# Nanobody variants against 3-isopropylmalate dehydratase

The target is 3-isopropylmalate dehydratase, an enzyme of leucine biosynthesis, and the chain shown may be one domain of it. The site combines parts of helices, a short stretch of strand and neighboring loops.

Target sequence: MPVREIRGRAIPLPGNDIDTDRIIPGRFLRCVTFEGLEKHVFEDDRQQYEDHPFNQERYRGASILVVERNFGCGSSREHAPQALFRWGIRAIVGISFGEIFFSNCTAIGIPCLTLDESDAYWLLETVSHHPDEELSIDLETVTIRMGERTLRATMPEGARQQFLQGTWDSTQTLLEAGEAIDRLARRLPYIAGF

Starting nanobody (VHH, 119 residues): EVQLVESGGGVVQPGGSLRLSCAASGFTFMYHGGSWVRQAPGKGPEWVSSIGIVPGLIMYADSVKGRFTISRDNSKNTLYLQMNSLRPEDTALYYCAKDFGRDAPYDRSSQGTLVTVSS

In silico complex, binder last:
Amino acid sequence: MPVREIRGRAIPLPGNDIDTDRIIPGRFLRCVTFEGLEKHVFEDDRQQYEDHPFNQERYRGASILVVERNFGCGSSREHAPQALFRWGIRAIVGISFGEIFFSNCTAIGIPCLTLDESDAYWLLETVSHHPDEELSIDLETVTIRMGERTLRATMPEGARQQFLQGTWDSTQTLLEAGEAIDRLARRLPYIAGF
Amino acid sequence: EVQLVESGGGVVQPGGSLRLSCAASGFTFMYHGGSWVRQAPGKGPEWVSSIGIVPGLIMYADSVKGRFTISRDNSKNTLYLQMNSLRPEDTALYYCAKDFGRDAPYDRSSQGTLVTVSS
């Protein structure tokens, strides 16, 4: 299915180097299916901090996650994008992403867009003060609009075309083939270009 | 329940320094940011400074730029205001507040911390 535009409210999650163990603790990776995985997204952080953004009522129903640097770093865990998707996330905007996490998000239809530091900080803070404000992400122009403000973002052209053309699903089938996944990943700009 | 406890105020001479502290419970500065507001006798509240949820997003009122420094310690859930080169016009009751910005609400039930700058 083509993805051209994502509209939704955003949820801000400050912090660099939020790894896949923080997104979904390893103890939940033994499941045969992804059913119910969304209940455990950021579970350890959410237990430590009652006012973690994923616990806050004001962000309930948000579908755009705003992060900082190196989000999804660490081990290759397809469960982390799956947990986020099942929780309701449909796009992620940040300063940078773990390479394998980025690839796994693309494979399940979650676009990840990169902002420069000043724009990312502005967006994080603004969403925290205006949680009811809707964002509009346009993958044709690679822009993010909030009210009167328009931010220019970037994403690898290969991933952008996969969303616009709806070919991201066929990439998942290829990625399931072990040796072919490695060869294909090295040729695709969005995998190699981080 | 959100609770904010300010401390560190006192009487100092012009040019002196003080460090204010604000211990918070019921919320986390890391996910909300924080602000300092002051109220001089007979005047309305005046925003002083804010620190955001992201590192380095800091704002100051023009009247305190270069003299005051806001910071926080996430491990203690505590907000600070280092005040240097104090002037008589800095005399006020100082309150901290949850959230970044000039309109951040503060807990009127707290006592604040009184700073008096006089000879």

Numbering runs sequentially along each chain and follows no antibody scheme. The site includes the target's Pro12 to Pro14, the stretch from Tyr49 to Arg58, Glu68, and a helical face bearing Tyr121, Leu124, Glu125, Ser128 and His129.

All structures, and all judgments of whether a mutation strengthens, weakens or preserves binding, are computed rather than measured. Each design is made from the best design so far and compared with it.

## 1. Positions 52 and 99

Introducing aspartate in place of Gly52 and glutamine in place of Asp99 lowers the binder's predicted affinity. Gly52 only grazes the target's Glu125, whereas aspartate presses a like charge against it, plausibly causing repulsion. Gln99 loses a faint contact with target His129, and the binder's Met30 and Ile53 lose packing. The effects of the two mutations cannot be separated, and neither is kept.

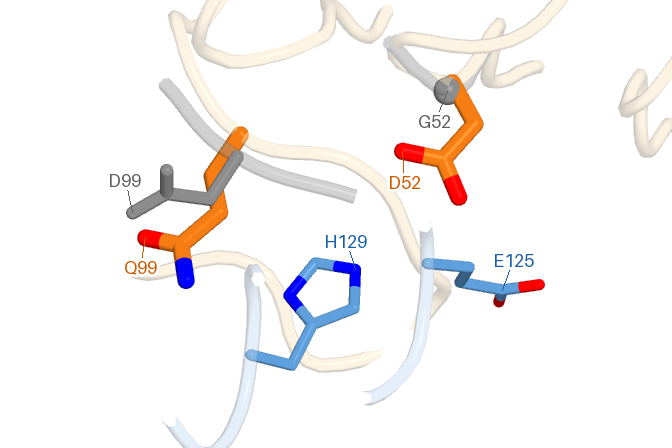
Aspartate in place of Gly52 and glutamine in place of Asp99, with old side chains in gray, new ones in orange, and target Glu125 and His129 in blue. Here and below, any dashes link polar atoms that lie close in one sampled model; the discussion ignores those that don't recur across predictions.

## 2. Position 31

Isoleucine in place of Tyr31 is predicted to render the binder far less potent at binding. The tyrosine nestles among the target's Pro14, Tyr49, Asp51, His52 and Pro53, and without it the binder cannot be placed reliably. A short, branched side chain probably cannot stand in for the broad ring. Tyr31 stays.

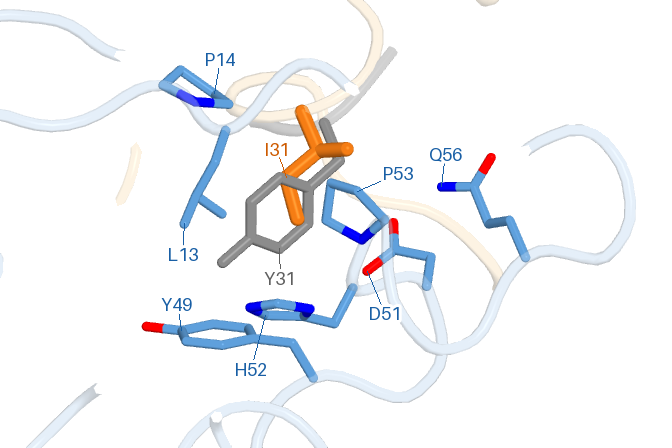
Isoleucine in place of Tyr31, with target residues including Pro14, Tyr49, Asp51, His52 and Pro53.

## 3. Positions 53 and 55

From what the model says, valine in place of Ile53 with alanine in place of Pro55 likely has little effect on binding. Val53 retains contact with target Pro14 and the backbone hydrogen bond to Glu125, while leaning on Glu125 instead of Leu124. Ala55 gives up only glancing contacts with target Glu68 and Tyr121. The starting design remains the best so far.

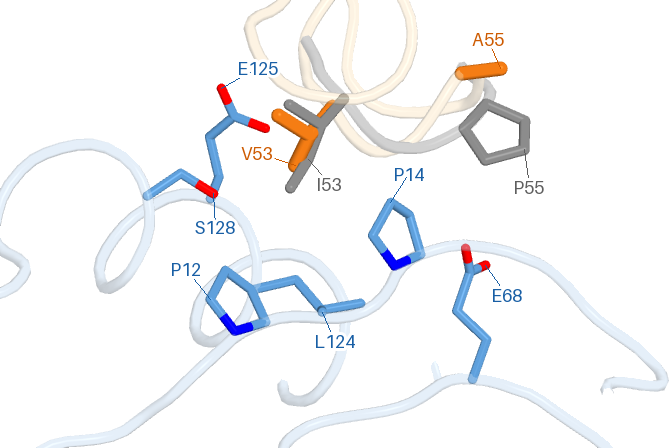
Valine in place of Ile53 and alanine in place of Pro55, with target residues including Pro14, Glu68, Leu124 and Glu125.

## 4. Positions 30 and 32

This design has isoleucine in place of Met30 and asparagine in place of His32. It is predicted to bind about as strongly as the best design so far. Ile30 leaves target Tyr49 and just brushes Pro14, while Asn32 preserves the hydrogen bond to target Asp51 but not the one to Arg58. New packing between the binder's Thr28 and target Asp51 may offset these losses. Neither mutation is carried forward.

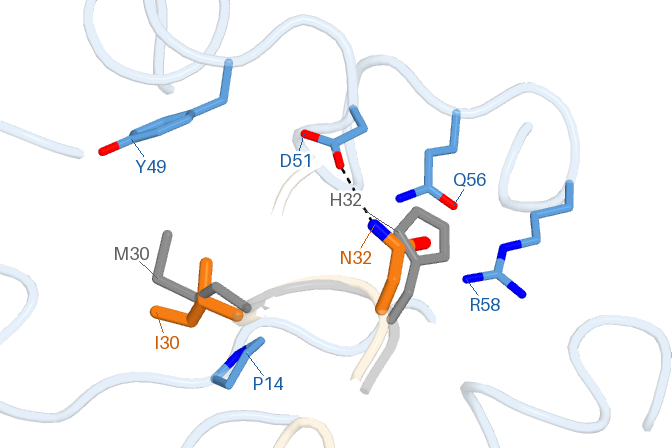
Isoleucine in place of Met30 and asparagine in place of His32, with target Pro14, Tyr49, Asp51, Gln56 and Arg58.

## 5. Position 56

Put simply, glutamate in place of Gly56 is expected to make the binder stick more tightly. Glycine has no lasting contact, whereas glutamate lies against the target's Tyr121. Packing its methylene groups against that residue may outweigh the cost of approaching the negatively charged target Glu68. Elsewhere, binder Thr28 gains packing with target Asp51, and binder Phe100 loses its backbone hydrogen bond to target His129. Glu56 is carried forward.

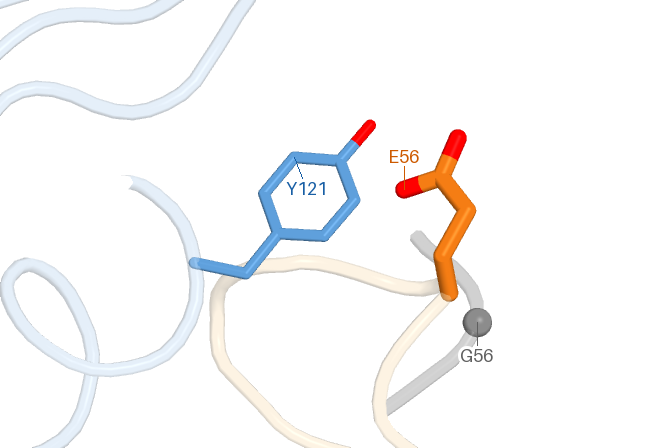
Glutamate in place of Gly56, with target Tyr121.

## 6. Positions 32 and 57

According to the structural model, asparagine in place of His32 with lysine in place of Leu57 leaves binding about the same. Asn32 still hydrogen-bonds to target Asp51. Lys57 rests on target Tyr121 and Glu125 as leucine does, presumably using its hydrocarbon stem. Binder Glu56 is no longer close to target Glu68, but no net gain follows, and neither mutation is kept.

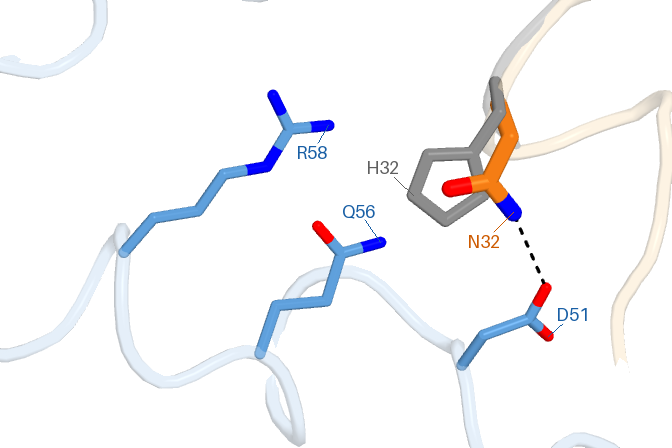
Asparagine in place of His32, with target Asp51, Gln56 and Arg58.

## 7. Position 102

Introducing glutamate in place of Arg102 keeps the binder's predicted affinity roughly unchanged. Neither side chain makes sustained contact with the target, which probably explains why even a charge reversal is tolerated. Arg102 stays.

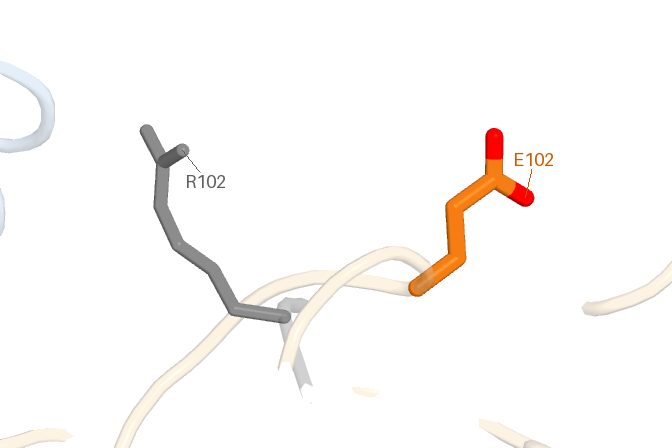
Glutamate in place of Arg102, with the old binder laid onto the new pose and no target residue near enough to draw.

## 8. Position 31

Valine in place of Tyr31 is expected to render the binder much less potent at binding. No trustworthy arrangement of the complex emerges, so valine's contacts cannot be described. It is probably too small to span the surface that tyrosine covers, from target Pro14 to the Tyr49 loop. The mutation is dropped.

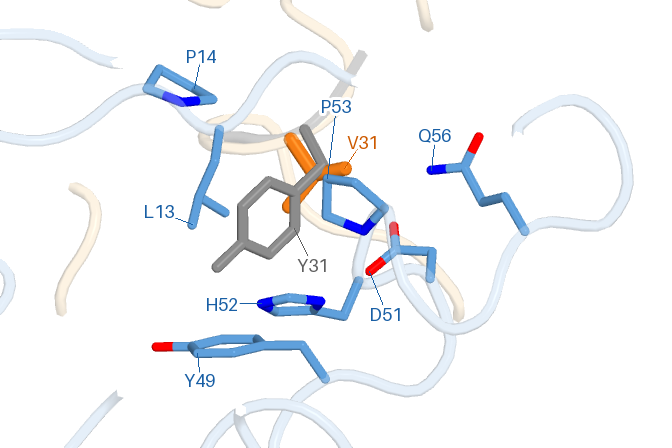
Valine in place of Tyr31, with target residues including Pro14, Tyr49, His52 and Pro53.

## 9. Positions 55 and 100

From what the model says, lysine in place of Pro55 with leucine in place of Phe100 likely enhances binding. Their own contacts do not explain this: position 55 stays clear of the target, and Leu100 only skims target His129, as phenylalanine does. The benefit may be indirect, since binder Ile53 now reaches target Ser128 and binder Asp99 hydrogen-bonds to His129, although it also nears the like charge of target Glu125. Both mutations are carried forward.

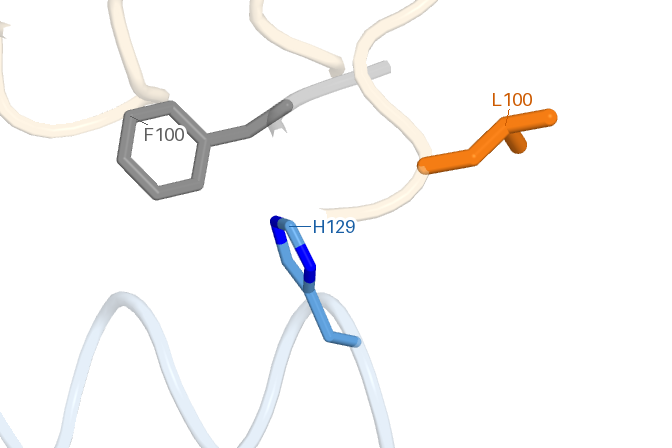
Leucine in place of Phe100, with target His129 and the old binder laid onto the new pose.

## 10. Positions 53 and 57

This design has phenylalanine in place of both Ile53 and Leu57. It is predicted to bind far more weakly than the best design so far. Phe53 keeps isoleucine's partners, including target Pro12, Pro14, Leu124 and Ser128, but Phe57 loses target Tyr121. The hydrogen bond from binder Asp99 to target His129 also disappears. One or both rings may be too bulky for the surfaces to settle together, and neither is kept.

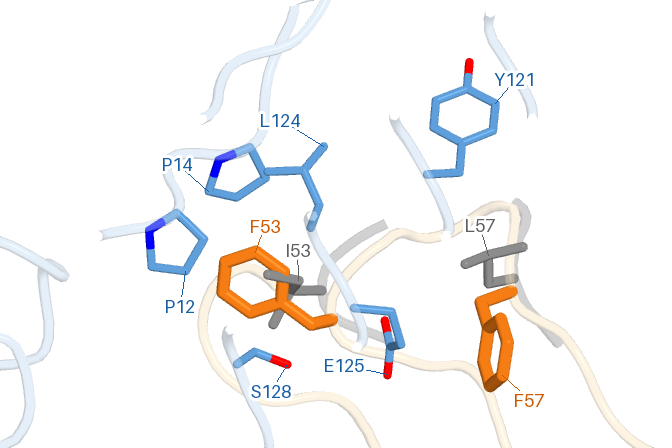
Phenylalanine in place of Ile53 and Leu57, with target Pro12, Pro14, Tyr121, Leu124, Glu125 and Ser128.

## 11. Positions 32 and 56

Asparagine in place of His32 with glycine in place of Glu56 makes the modelled binder stick less tightly. Asn32 hydrogen-bonds to the target's Asp51 and Gln56, but the binder's Gly56 cannot reach target Tyr121, and its Tyr31 loses contact with Asp51. Because Asn32 is tolerated in designs 4 and 6, and glycine undoes the gain of design 5, position 56 is the likelier cause. Both mutations are dropped.

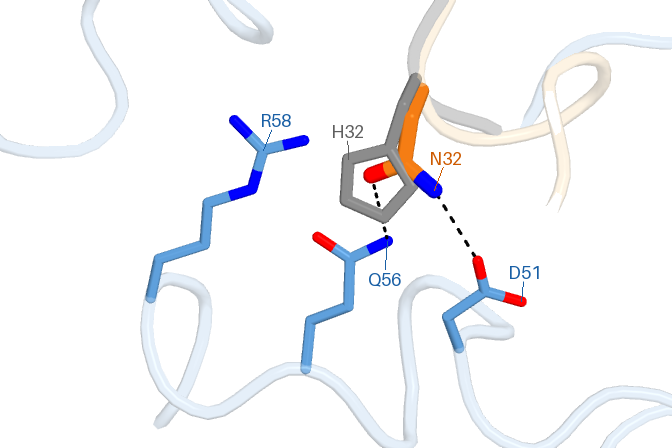
Asparagine in place of His32, shown with the target's Asp51, Gln56 and Arg58.

## 12. Positions 27 and 53

According to the structural model, lysine in place of Phe27 with valine in place of Ile53 sharply decreases binding. Val53 loses target Pro12 and Leu124, and binder Thr28 comes away from target Tyr49. Position 27 makes only marginal contact either way, but phenylalanine here often supports a nanobody's first binding loop. Since Val53 is tolerated in design 3, lysine may be unsettling that loop, though the pair leaves this open. Neither is kept.

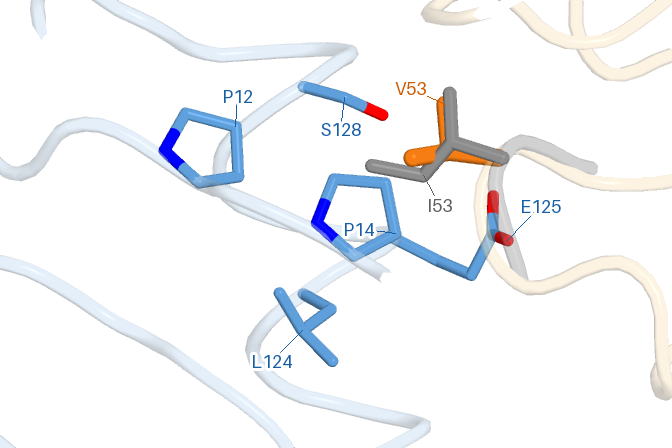
Valine in place of Ile53, with target Pro12, Pro14, Leu124, Glu125 and Ser128.

## 13. Position 31

Introducing methionine in place of Tyr31 greatly lowers the binder's computed affinity. Methionine still meets target Tyr49, Asp51, His52 and Pro53 but misses Pro14, and binder Ile53 loses target Ser128. Reaching most of the same residues is apparently insufficient: a flat, rigid ring may fit this proline-lined surface better than a flexible chain. Tyr31 stays.

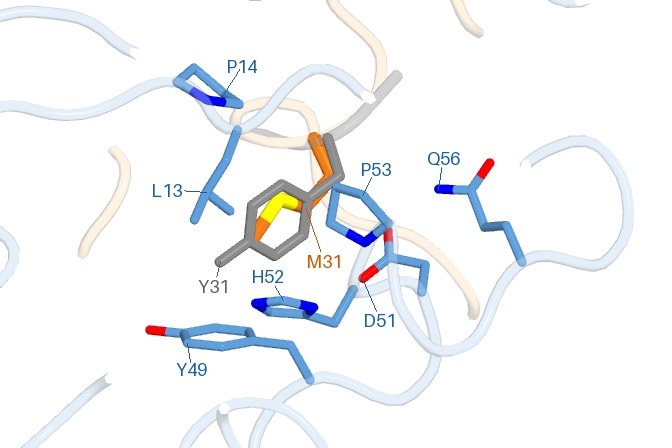
Methionine in place of Tyr31, with target residues including Pro14, Tyr49, Asp51, His52 and Pro53.

## 14. Positions 52 and 54

Valine in place of Gly52 with asparagine in place of Val54 is predicted to render the binder far less potent at binding. Val52 settles against target Glu125. Asn54 keeps target Tyr121 and gains a hydrogen bond to Glu68, but loses Leu124 and Glu125. Binder positions 53 and 54 both lose their backbone hydrogen bonds to Glu125. A polar amide may suit this hydrophobic patch poorly, or Val52 may crowd the loop. Both are dropped.

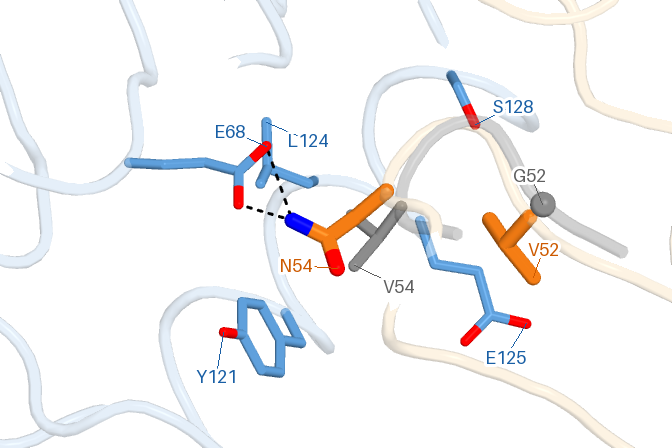
Valine in place of Gly52 and asparagine in place of Val54, with target Glu68, Tyr121, Leu124, Glu125 and Ser128.

## 15. Positions 52 and 57

From what the model says, asparagine in place of Gly52 with valine in place of Leu57 likely enhances binding. Asn52 lies against target Glu125 and hydrogen-bonds to Ser128, without the charge that aspartate brings in design 1. Val57 retains target Tyr121 and Glu125, and binder Asp99 gains packing with target His129. These contacts appear to outweigh the loss of binder Ile53's contact with target Leu124 and of the backbone hydrogen bonds from positions 53 and 54 to Glu125. Both mutations are carried forward, with their separate contributions unknown.

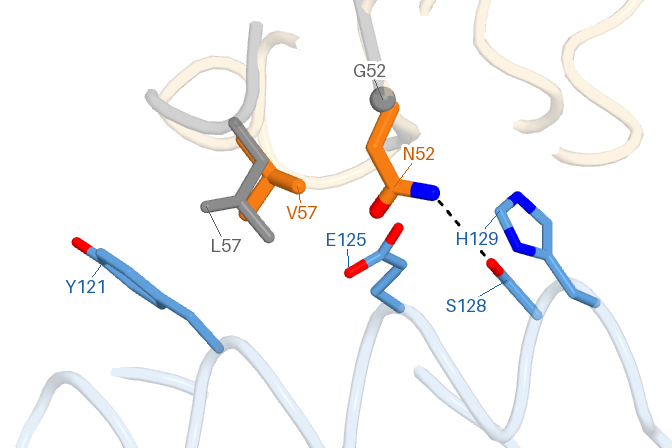
Asparagine in place of Gly52 and valine in place of Leu57, with target Tyr121, Glu125, Ser128 and His129.

## 16. Positions 32 and 56

This design has asparagine in place of His32 and aspartate in place of Glu56. It is predicted to bind more weakly than the best design so far. Asn32 trades packing for a hydrogen bond with target Asp51, and Asp56 both touches and hydrogen-bonds to target Tyr121. The contacts do not readily explain the decline, although glutamate's extra length may pack better. Neither mutation is kept.

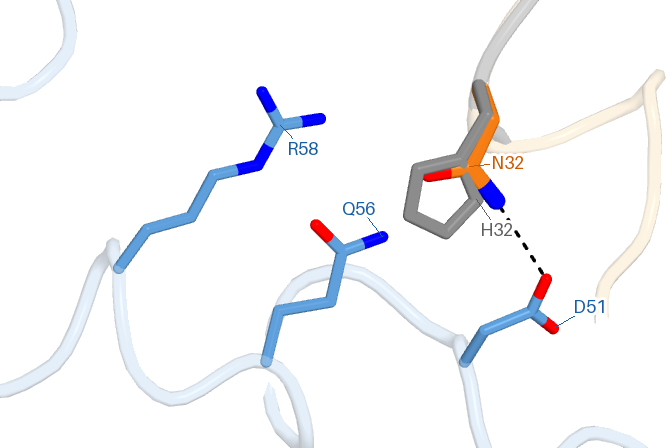
Asparagine in place of His32, alongside target Asp51, Gln56 and Arg58.

## 17. Positions 30 and 99

Put simply, valine in place of Met30 with asparagine in place of Asp99 is expected to make the binder stick much less tightly. Val30 loses target Tyr49, while Asn99 remains against target His129 without its hydrogen bond. Design 4 tolerates a similar loss at position 30, which hints that the carboxylate matters, but neither mutation is tested alone. Both are dropped.

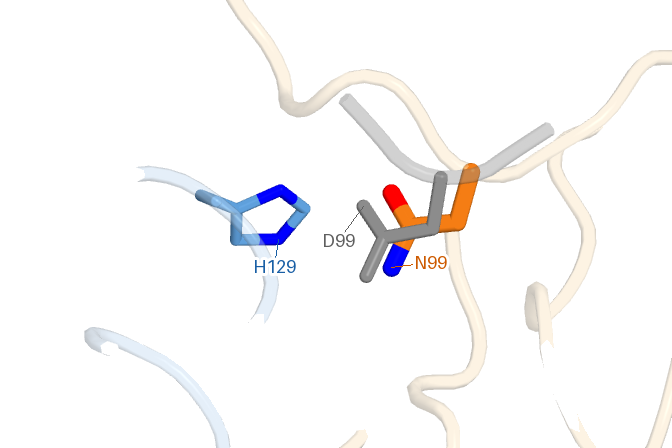
Asparagine in place of Asp99, with target His129.

## 18. Positions 31 and 100

According to the structural model, lysine in place of Tyr31 with phenylalanine in place of Leu100 greatly decreases binding. The binder has no dependable placement, so its new contacts are unknown. Phe100 is compatible with a defined complex in earlier designs, making the loss of the tyrosine ring the likelier main cause. Neither mutation is kept.

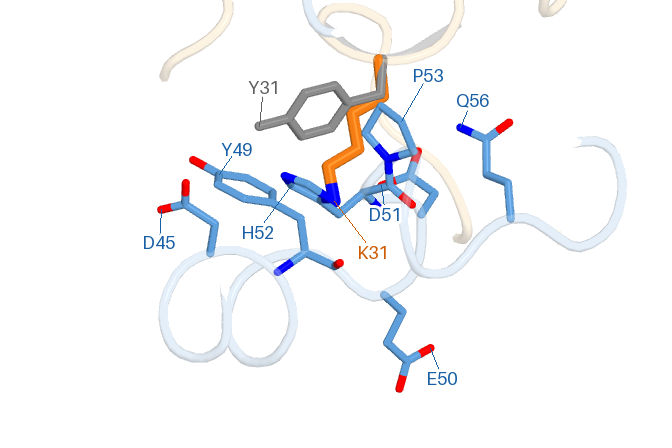
Lysine in place of Tyr31, laid onto the earlier design's pose, with target residues including Asp45, Tyr49, Glu50, Asp51 and His52.

## The best design overall

Design 15 ranks highest, with much better predicted binding than the start and a confidently modelled interface. It carries asparagine in place of Gly52, lysine in place of Pro55, glutamate in place of Gly56, valine in place of Leu57 and leucine in place of Phe100.

Final sequence: EVQLVESGGGVVQPGGSLRLSCAASGFTFMYHGGSWVRQAPGKGPEWVSSINIVKEVIMYADSVKGRFTISRDNSKNTLYLQMNSLRPEDTALYYCAKDLGRDAPYDRSSQGTLVTVSS

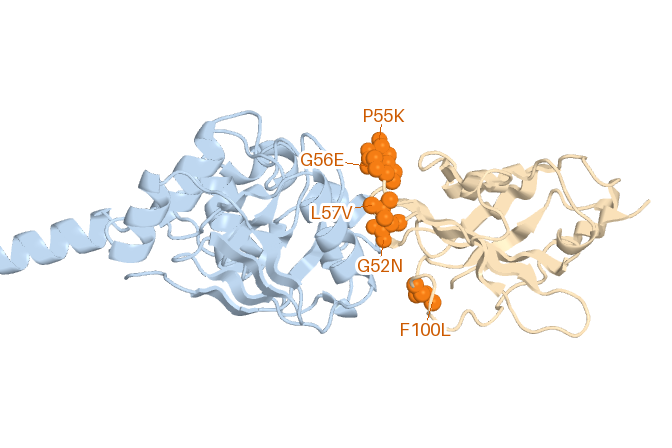
The whole final complex, with the target in pale blue, the binder in pale orange and side chains that differ from the start as orange spheres.

## What this target wants from a binder

The predictions most clearly favor tyrosine at binder position 31, bridging target Pro14 and the stretch from Tyr49 to Pro53. The binder's Thr28, Met30 and His32 add contacts around target Tyr49 and Asp51, and positions 30 and 32 tolerate some variation.

Along the target's helix, they favor a neutral amide at binder position 52, able to hydrogen-bond to target Ser128, together with modest aliphatic side chains at 53, 54 and 57. Glutamate is preferred at binder position 56, against target Tyr121, and aspartate at 99, paired with target His129. The binder's Lys55 and Leu100 are favored as a pair despite little direct contact.

The predictions argue against replacing the binder's Tyr31 with a nonaromatic residue or shortening its Glu56. With less certainty, because the mutations come in pairs, they also disfavor lysine at 27, aspartate or valine at 52, bulky rings at 53 and 57, a polar amide at 54, and removing the charge at 99.